The starting design is a 72-residue minibinder that lies against its target, a Knr4/Smi1-like domain-containing protein, mainly along its fourth helix. All structures here are generated by computation, and all effects on binding are predictions drawn from those structures rather than measurements.

Target sequence: MNVEDFKQLLDERKRSHPIWFELPSDRLASQTQILEAQQALGLQLPADYTWFLKECGGGYFALAMLYSLDSSSDFHLVQINRAHPAITGRHLLFSENGCGDFYGFRIENRHCLAPVEFFDHSCGQWQTSRYNGLLSFLAEVALSN

Starting binder sequence: MSRSAEEVAERIAESLVSSARPSGGGLRTKLKTARRSLRNLPDEFRKPFPSRASFEFAVFLAAARFLSELLR

Structure prediction before any mutation:
Amino acid sequence: MNVEDFKQLLDERKRSHPIWFELPSDRLASQTQILEAQQALGLQLPADYTWFLKECGGGYFALAMLYSLDSSSDFHLVQINRAHPAITGRHLLFSENGCGDFYGFRIENRHCLAPVEFFDHSCGQWQTSRYNGLLSFLAEVALSN
Amino acid sequence: MSRSAEEVAERIAESLVSSARPSGGGLRTKLKTARRSLRNLPDEFRKPFPSRASFEFAVFLAAARFLSELLR
Repeated sequence: MNVEDFKQLLDERKRSHPIWFELPSDRLASQTQILEAQQALGLQLPADYTWFLKECGGGYFALAMLYSLDSSSDFHLVQINRAHPAITGRHLLFSENGCGDFYGFRIENRHCLAPVEFFDHSCGQWQTSRYNGLLSFLAEVALSN
Repeated sequence: MSRSAEEVAERIAESLVSSARPSGGGLRTKLKTARRSLRNLPDEFRKPFPSRASFEFAVFLAAARFLSELLR
């Protein structure tokens, strides 16, 4: 899914499901905050995630929650990943369901791979998902019921 | 017998929705009241959640989904 199609879907869902957007999102990331987070994490974030952080912010986002770079957030990307060393050896966490499960990108050569993986706390292992990138994940998980 | 975090969040969300108008202001007020009440819940209900922030998100998610189905 490209950014243009995602924006069109997002605008339509804001009109059809305003309740999903009742809680405020986190503040938008600056380019400086993105560069600082990439240095702190030792990797390059996916381009669609940096777009999302700059344009949407993160935190609460419709029916999902995405880690943000807002310094006041309970869901700060760098802080959350540092808090889960047992599962972040080869993955960057970017979201959760609030119930102990996480979504992440596999890391190879200091870059995030585009496919979304899922950490199921009951099995204790990372699993593949059907989402081939962040925007397709958001379309299905955040913007669909 | 253990309870999954998903079940706990859904039960709390159903209670909030059944007693509220389907408006964002009503839901926000119910969540604020529930935060104060959450300190008194038995540890078994809070234990499955990684944090209070995760718990609040899980309850909001369940409530938002349920309200969306009722307002169709």

In binder helix 4, Phe57 rests among target Tyr60, Ala64, Met65 and Asn97 and makes a backbone hydrogen bond to that tyrosine. Binder Phe60 meets target Leu23 and Tyr60, while binder Leu61 and Arg65 lean on target Leu63. On either side of this largely hydrophobic patch, binder Ser54 and Ser68 hydrogen-bond to target Glu96 and Trp20, respectively. Binder helix 1 touches target Cys99, and Arg28 in binder helix 2 forms a salt bridge with target Glu22.

## Round 1: positions 56 and 65

The binder replacements p.Glu56Leu and p.Arg65Tyr, both in helix 4, together underperform the starting design in silico by a wide margin. Binder Glu56 originally grazes target Tyr60, and binder Arg65 lies against target Leu63. The variant cannot be placed reliably on the target, and neither replacement can be blamed separately. Both are dropped.

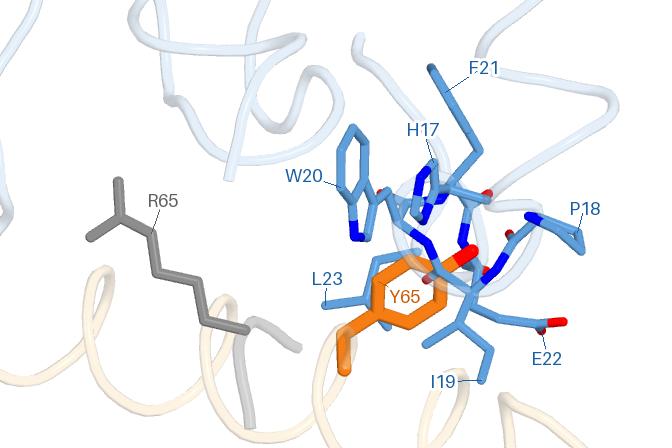
The p.Arg65Tyr site, with the variant laid onto the earlier pose, shows the old side chain in gray, the new in orange and target His17 through Leu23 in blue. The close-ups each come from a single predicted structure, whose polar contacts are dashed; the description keeps to bonds found in a majority of the models.

## Round 2: position 61

With p.Leu61Met in helix 4, the binder outperforms the starting design in silico. Leucine contacts target Leu63, whereas methionine also reaches target Tyr60, probably because its unbranched chain is longer and more flexible. Binder Phe57 also gains contact with target Gly98, and binder Arg65 a hydrogen bond to target Asn145. This becomes the best design so far.

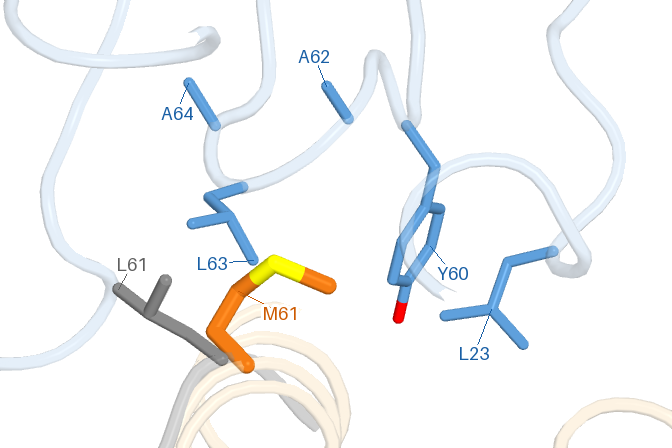
Binder p.Leu61Met is shown among target Leu23, Tyr60, Ala62, Leu63 and Ala64.

## Round 3: position 56

The helix 4 replacement p.Glu56Tyr greatly underperforms the best design so far in silico and is discarded. Glutamate only skims target Tyr60, yet with tyrosine the binder has no dependable pose. So marginal a contact does not explain the loss.

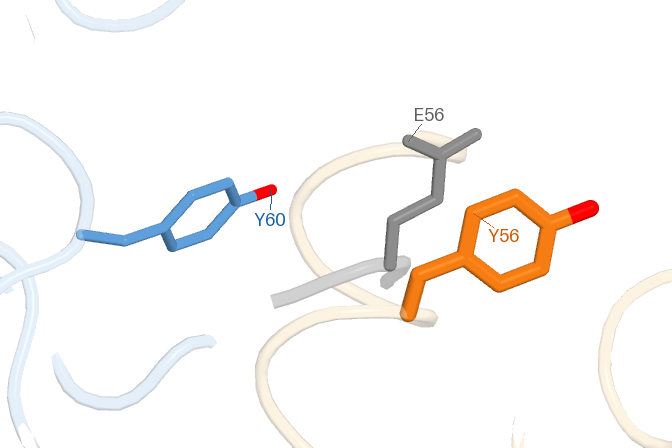
Binder p.Glu56Tyr appears beside target Tyr60.

## Round 4: position 1

At the binder's N-terminus, p.Met1Asn performs about level with the best design so far. Neither residue keeps a steady contact with the target, which fits the neutral result. Met1 stays.

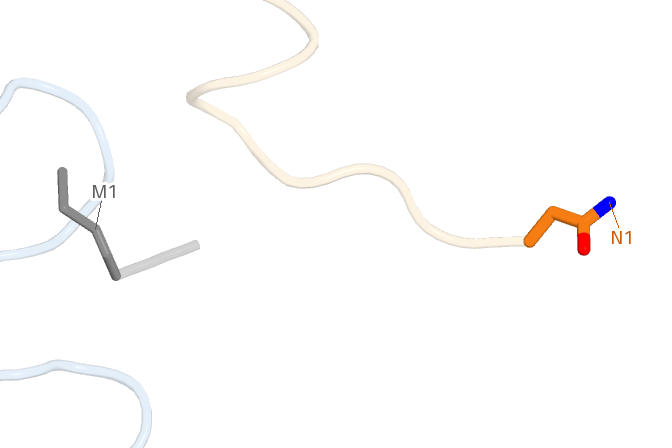
Binder p.Met1Asn is shown with the old binder laid onto the new pose and no target residue near enough to draw.

## Round 5: positions 28 and 53

Combining p.Arg28Ser in helix 2 with p.Ala53Pro in helix 4 outperforms the best design so far in silico. Arginine's packing against target Glu22 and Pro24 gives way to a hydrogen bond from serine to that glutamate. Proline keeps alanine's contacts with target Asp74 and Phe75, and binder Leu31 gains contact with target Ile19. Proline restricts the backbone and may steady the early part of helix 4, but this round cannot divide the credit. Both replacements are carried forward.

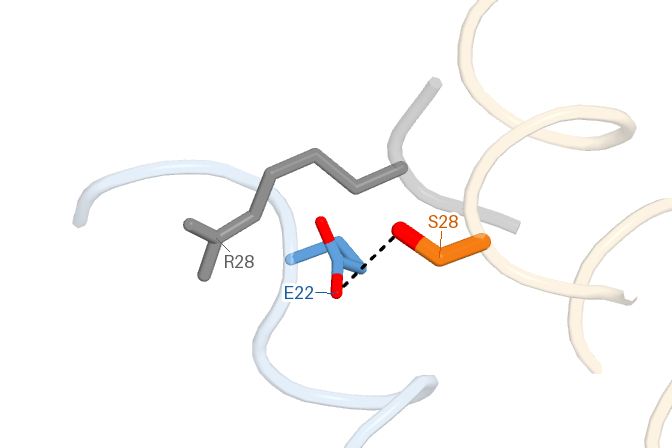
Binder p.Arg28Ser is shown by target Glu22, with the old binder laid onto the new pose.

## Round 6: position 1

The N-terminal replacement p.Met1Leu underperforms the best design so far in silico and is not kept. Like methionine and asparagine, leucine has no lasting contact with the target, so the contacts offer no explanation.

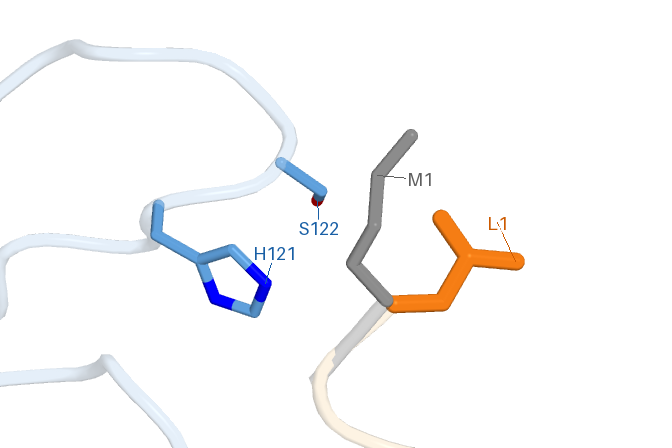
Binder p.Met1Leu is drawn with target His121 and Ser122.

## Round 7: position 72

At the binder's C-terminus, p.Arg72Asn leaves computed performance essentially unchanged. Arginine just brushes target Asn145, and asparagine finds no regular partner, suggesting that this fringe contact matters little. Arg72 remains.

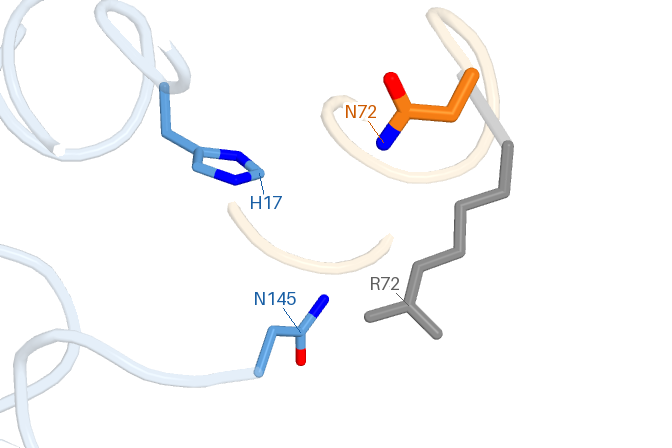
Binder p.Arg72Asn appears with target His17 and Asn145.

## Round 8: position 65

In silico, p.Arg65Phe in helix 4 severely underperforms the best design so far and is rejected. Arginine lies along target Leu63 and hydrogen-bonds to target Asn145, while the variant has no reliable placement. Arginine's flexible stem and polar tip may suit this site better than a rigid ring. That would also fit tyrosine in round 1, although a second replacement accompanies it there.

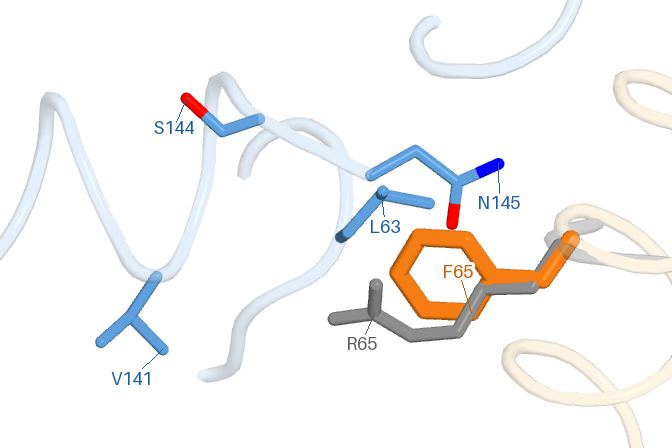
Binder p.Arg65Phe, laid onto the earlier pose, is shown with target Leu63, Val141, Ser144 and Asn145.

## Round 9: positions 57 and 67

The helix 4 pair p.Phe57Met and p.Leu67Met underperforms the best design so far in silico by a large margin. Binder Met57 retains target Tyr60, Met65 and Asn97 and adds Phe75 and Glu96, but loses target Ala64, Gly98 and the backbone hydrogen bond to Tyr60. Binder Met67 gives up leucine's contact with target Ile19, and the helix 2 contacts rearrange. A flexible chain may fill the central site less well than a ring, though either replacement could be responsible. Neither is kept.

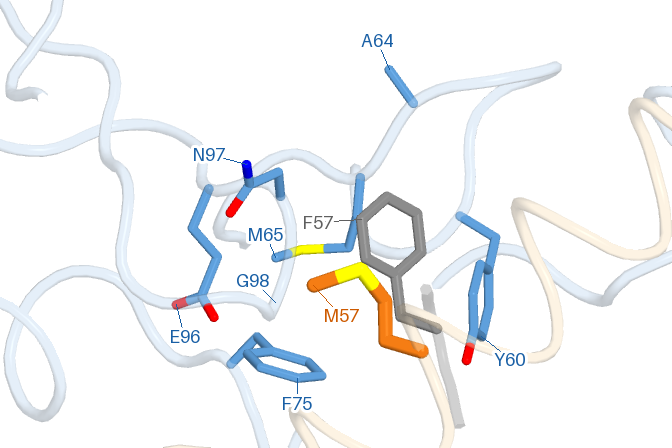
Binder p.Phe57Met is shown among target Tyr60, Ala64, Met65, Phe75 and Glu96 through Gly98.

## Round 10: position 55

Introducing p.Phe55Thr in helix 4 yields a variant that greatly underperforms the best design so far in silico. Phenylalanine has only a glancing contact with target Gly98, yet threonine leaves the pose unresolved. Contacts do not account for this, but a small, beta-branched residue may weaken the helix or the binder's own packing. Phe55 stays.

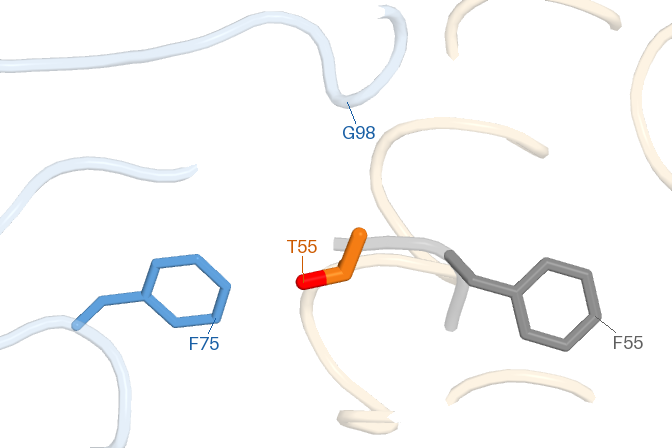
Binder p.Phe55Thr is drawn with target Phe75 and Gly98.

## Round 11: position 71

Near the end of helix 4, p.Leu71Glu outperforms the best design so far in silico and is adopted. Leucine has no steady partner on the target, whereas glutamate lightly touches target His17. Elsewhere, binder Lys32 gains packing and a salt bridge with target Glu22, and binder Leu67 loses target Ile19. A polar side chain plausibly suits this edge, though the benefit may be partly indirect.

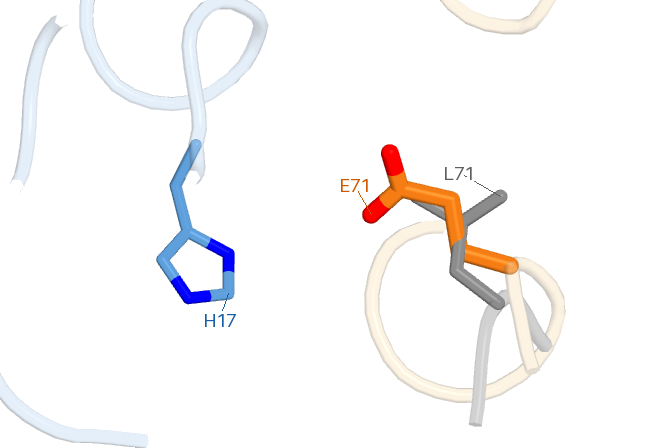
Binder p.Leu71Glu appears beside target His17.

## Round 12: position 60

The helix 4 variant p.Phe60Leu is on a par with the best design so far in silico. Leucine meets the same target residues, Leu23 and Tyr60, so hydrophobic contact without a ring seems sufficient here. Peripheral contacts shift in both directions, with binder Leu67 regaining target Ile19 and binder Lys32 losing its salt bridge. Phe60 is retained.

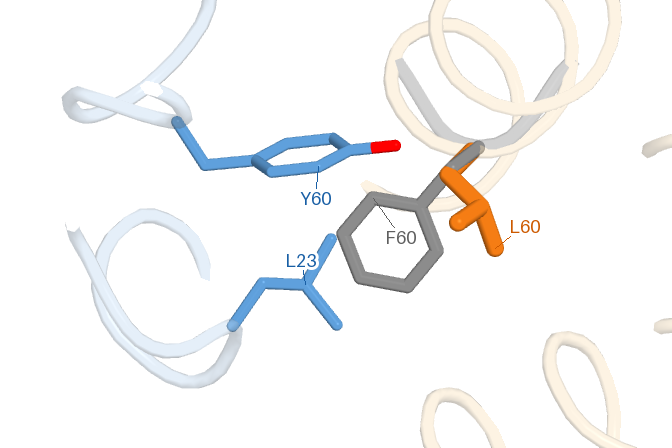
Binder p.Phe60Leu is shown with target Leu23 and Tyr60.

## Round 13: position 6

In helix 1, p.Glu6Phe underperforms the best design so far in silico and is set aside. The ring settles against target Cys99, which glutamate only grazes in the current design. However, target Tyr60 loses both its backbone hydrogen bond with binder Phe57 and its contact with binder Phe60. Extra bulk at the periphery may unseat the central helix.

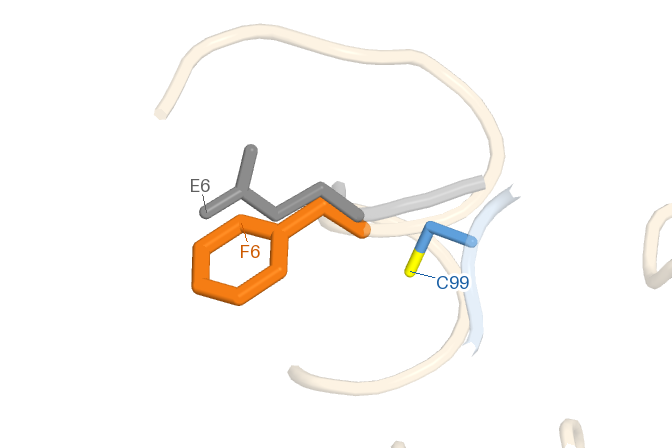
Binder p.Glu6Phe is drawn next to target Cys99.

## Round 14: positions 57 and 69

Together, p.Phe57Ile and p.Glu69Asp in helix 4 heavily underperform the best design so far in silico. Isoleucine contacts target Tyr60, Met65 and Phe75, but lacks phenylalanine's backbone hydrogen bond and its reach to target Ala64, Asn97 and Gly98. Aspartate hydrogen-bonds to target Asn145, which glutamate scarcely reaches. Taken with round 9, this suggests that the Phe57 ring matters, although neither round isolates it. Both replacements are dropped.

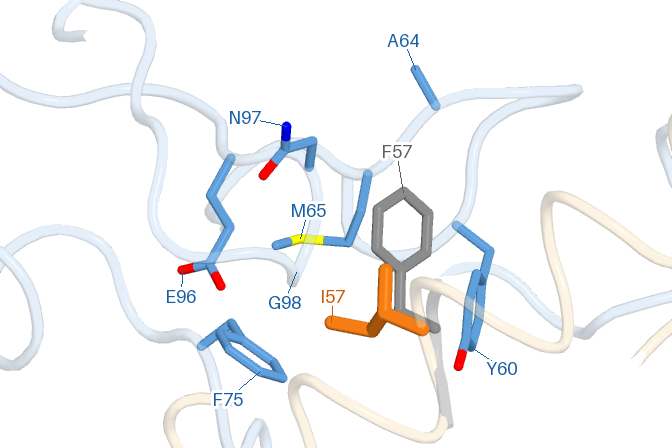
Binder p.Phe57Ile appears among target Tyr60, Ala64, Met65, Phe75 and Glu96 through Gly98.

## Round 15: positions 53 and 61

A variant carrying p.Pro53Ala and p.Met61Lys in helix 4 underperforms the best design so far in silico and is not retained. Alanine preserves the contacts with target Asp74 and Phe75, while lysine keeps target Leu63 but loses Tyr60. The hydrogen bonds from binder Ser28 and Phe57 also disappear. A charge may be poorly suited to this hydrophobic patch, but removing proline could contribute too.

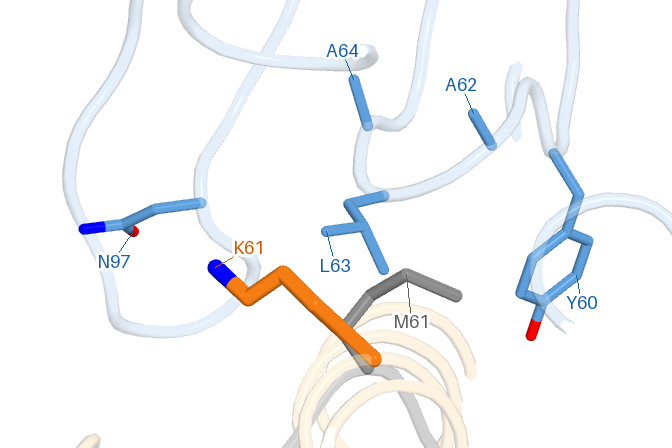
Binder p.Met61Lys is shown with target Tyr60, Ala62, Leu63, Ala64 and Asn97.

## Round 16: positions 3 and 64

Pairing p.Arg3Pro in the N-terminal loop with p.Ala64Leu in helix 4 outperforms the best design so far in silico. Binder position 3 has no steady target contact before or after. Binder Ala64 hardly reaches target Ile19 and Leu63, whereas leucine packs against both and against target Trp20. Binder Phe57 also trades target Gly98 for Phe75. Filling a hydrophobic gap is the likelier explanation, although the replacements are not tested apart. Both are carried forward.

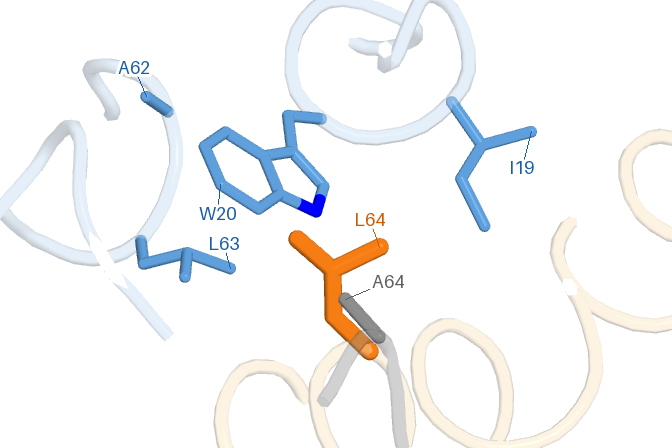
Binder p.Ala64Leu is drawn among target Ile19, Trp20, Ala62 and Leu63.

## Round 17: positions 68 and 72

With p.Ser68Asp in helix 4 and p.Arg72Gln at the C-terminus, the binder underperforms the best design so far in silico. Aspartate still touches target Trp20 but exchanges serine's hydrogen bond to it for bonds to target His17 and Asn145. Glutamine brushes target His17, where arginine has no steady contact. Meanwhile, binder Ser28 and Phe57 lose their hydrogen bonds, so the new interactions may come at the cost of the overall fit. Neither replacement is kept.

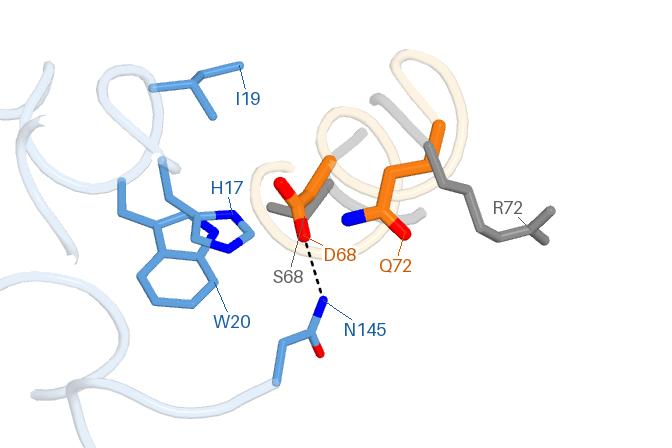
Binder p.Ser68Asp and p.Arg72Gln appear with target His17, Ile19, Trp20 and Asn145.

## Round 18: position 53

On its own, the helix 4 reversion p.Pro53Ala underperforms the best design so far in silico. Both residues contact target Asp74 and Phe75, but with alanine the backbone hydrogen bond between binder Phe57 and target Tyr60 is lost, despite some added packing elsewhere. This isolates a benefit of proline, plausibly through backbone geometry, and agrees with rounds 5 and 15. Pro53 stays.

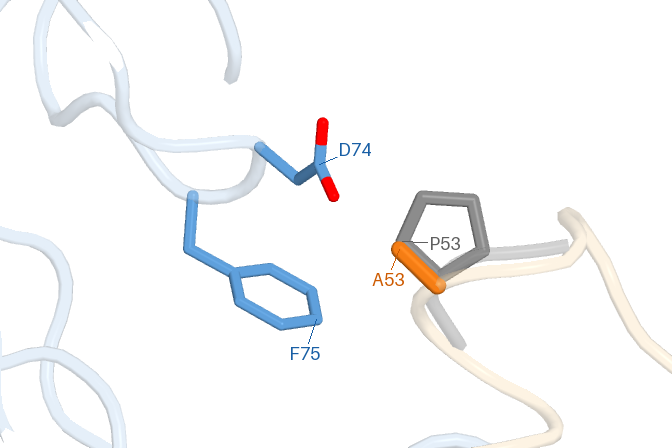
Binder p.Pro53Ala is shown beside target Asp74 and Phe75.

## The resulting design

The best design overall comes from round 16 and carries p.Arg3Pro, p.Arg28Ser, p.Ala53Pro, p.Leu61Met, p.Ala64Leu and p.Leu71Glu. It far outperforms the starting design in silico, and its interface is predicted with confidence.

Final binder sequence: MSPSAEEVAERIAESLVSSARPSGGGLSTKLKTARRSLRNLPDEFRKPFPSRPSFEFAVFMAALRFLSELER

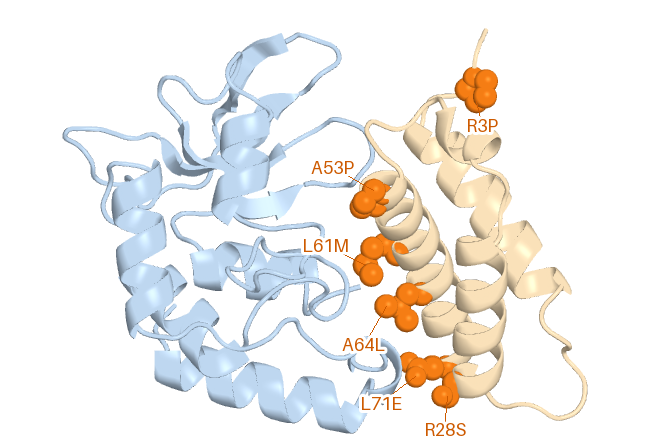
The whole final complex shows the target in pale blue and the binder in pale orange, with side chains that differ from the start as orange spheres.

For this target, the predictions favor a continuous hydrophobic face on binder helix 4. Phe57 sits at its center against target Tyr60, Ala64 and Met65, binder Met61 spans target Tyr60 and Leu63, and binder Leu64 covers target Ile19, Trp20 and Leu63. Binder position 60 accepts either phenylalanine or leucine, while position 53 does better with proline than alanine. Around this face, the favored design places polar side chains: binder Ser28, Ser54, Ser68 and Glu71 hydrogen-bond to target Glu22, Glu96, Trp20 and His17, respectively, and binder Arg65 to the backbone of target Leu63.

The predictions disfavor an aromatic ring at binder positions 6, 56 and 65, and threonine in place of Phe55. On the weaker evidence of paired replacements, they also disfavor removing the Phe57 ring or putting lysine at 61 or aspartate at 68. Every variant seen to lose the backbone hydrogen bond between binder position 57 and target Tyr60 underperforms in silico, so the predictions favor adding peripheral contacts only where that central arrangement is preserved.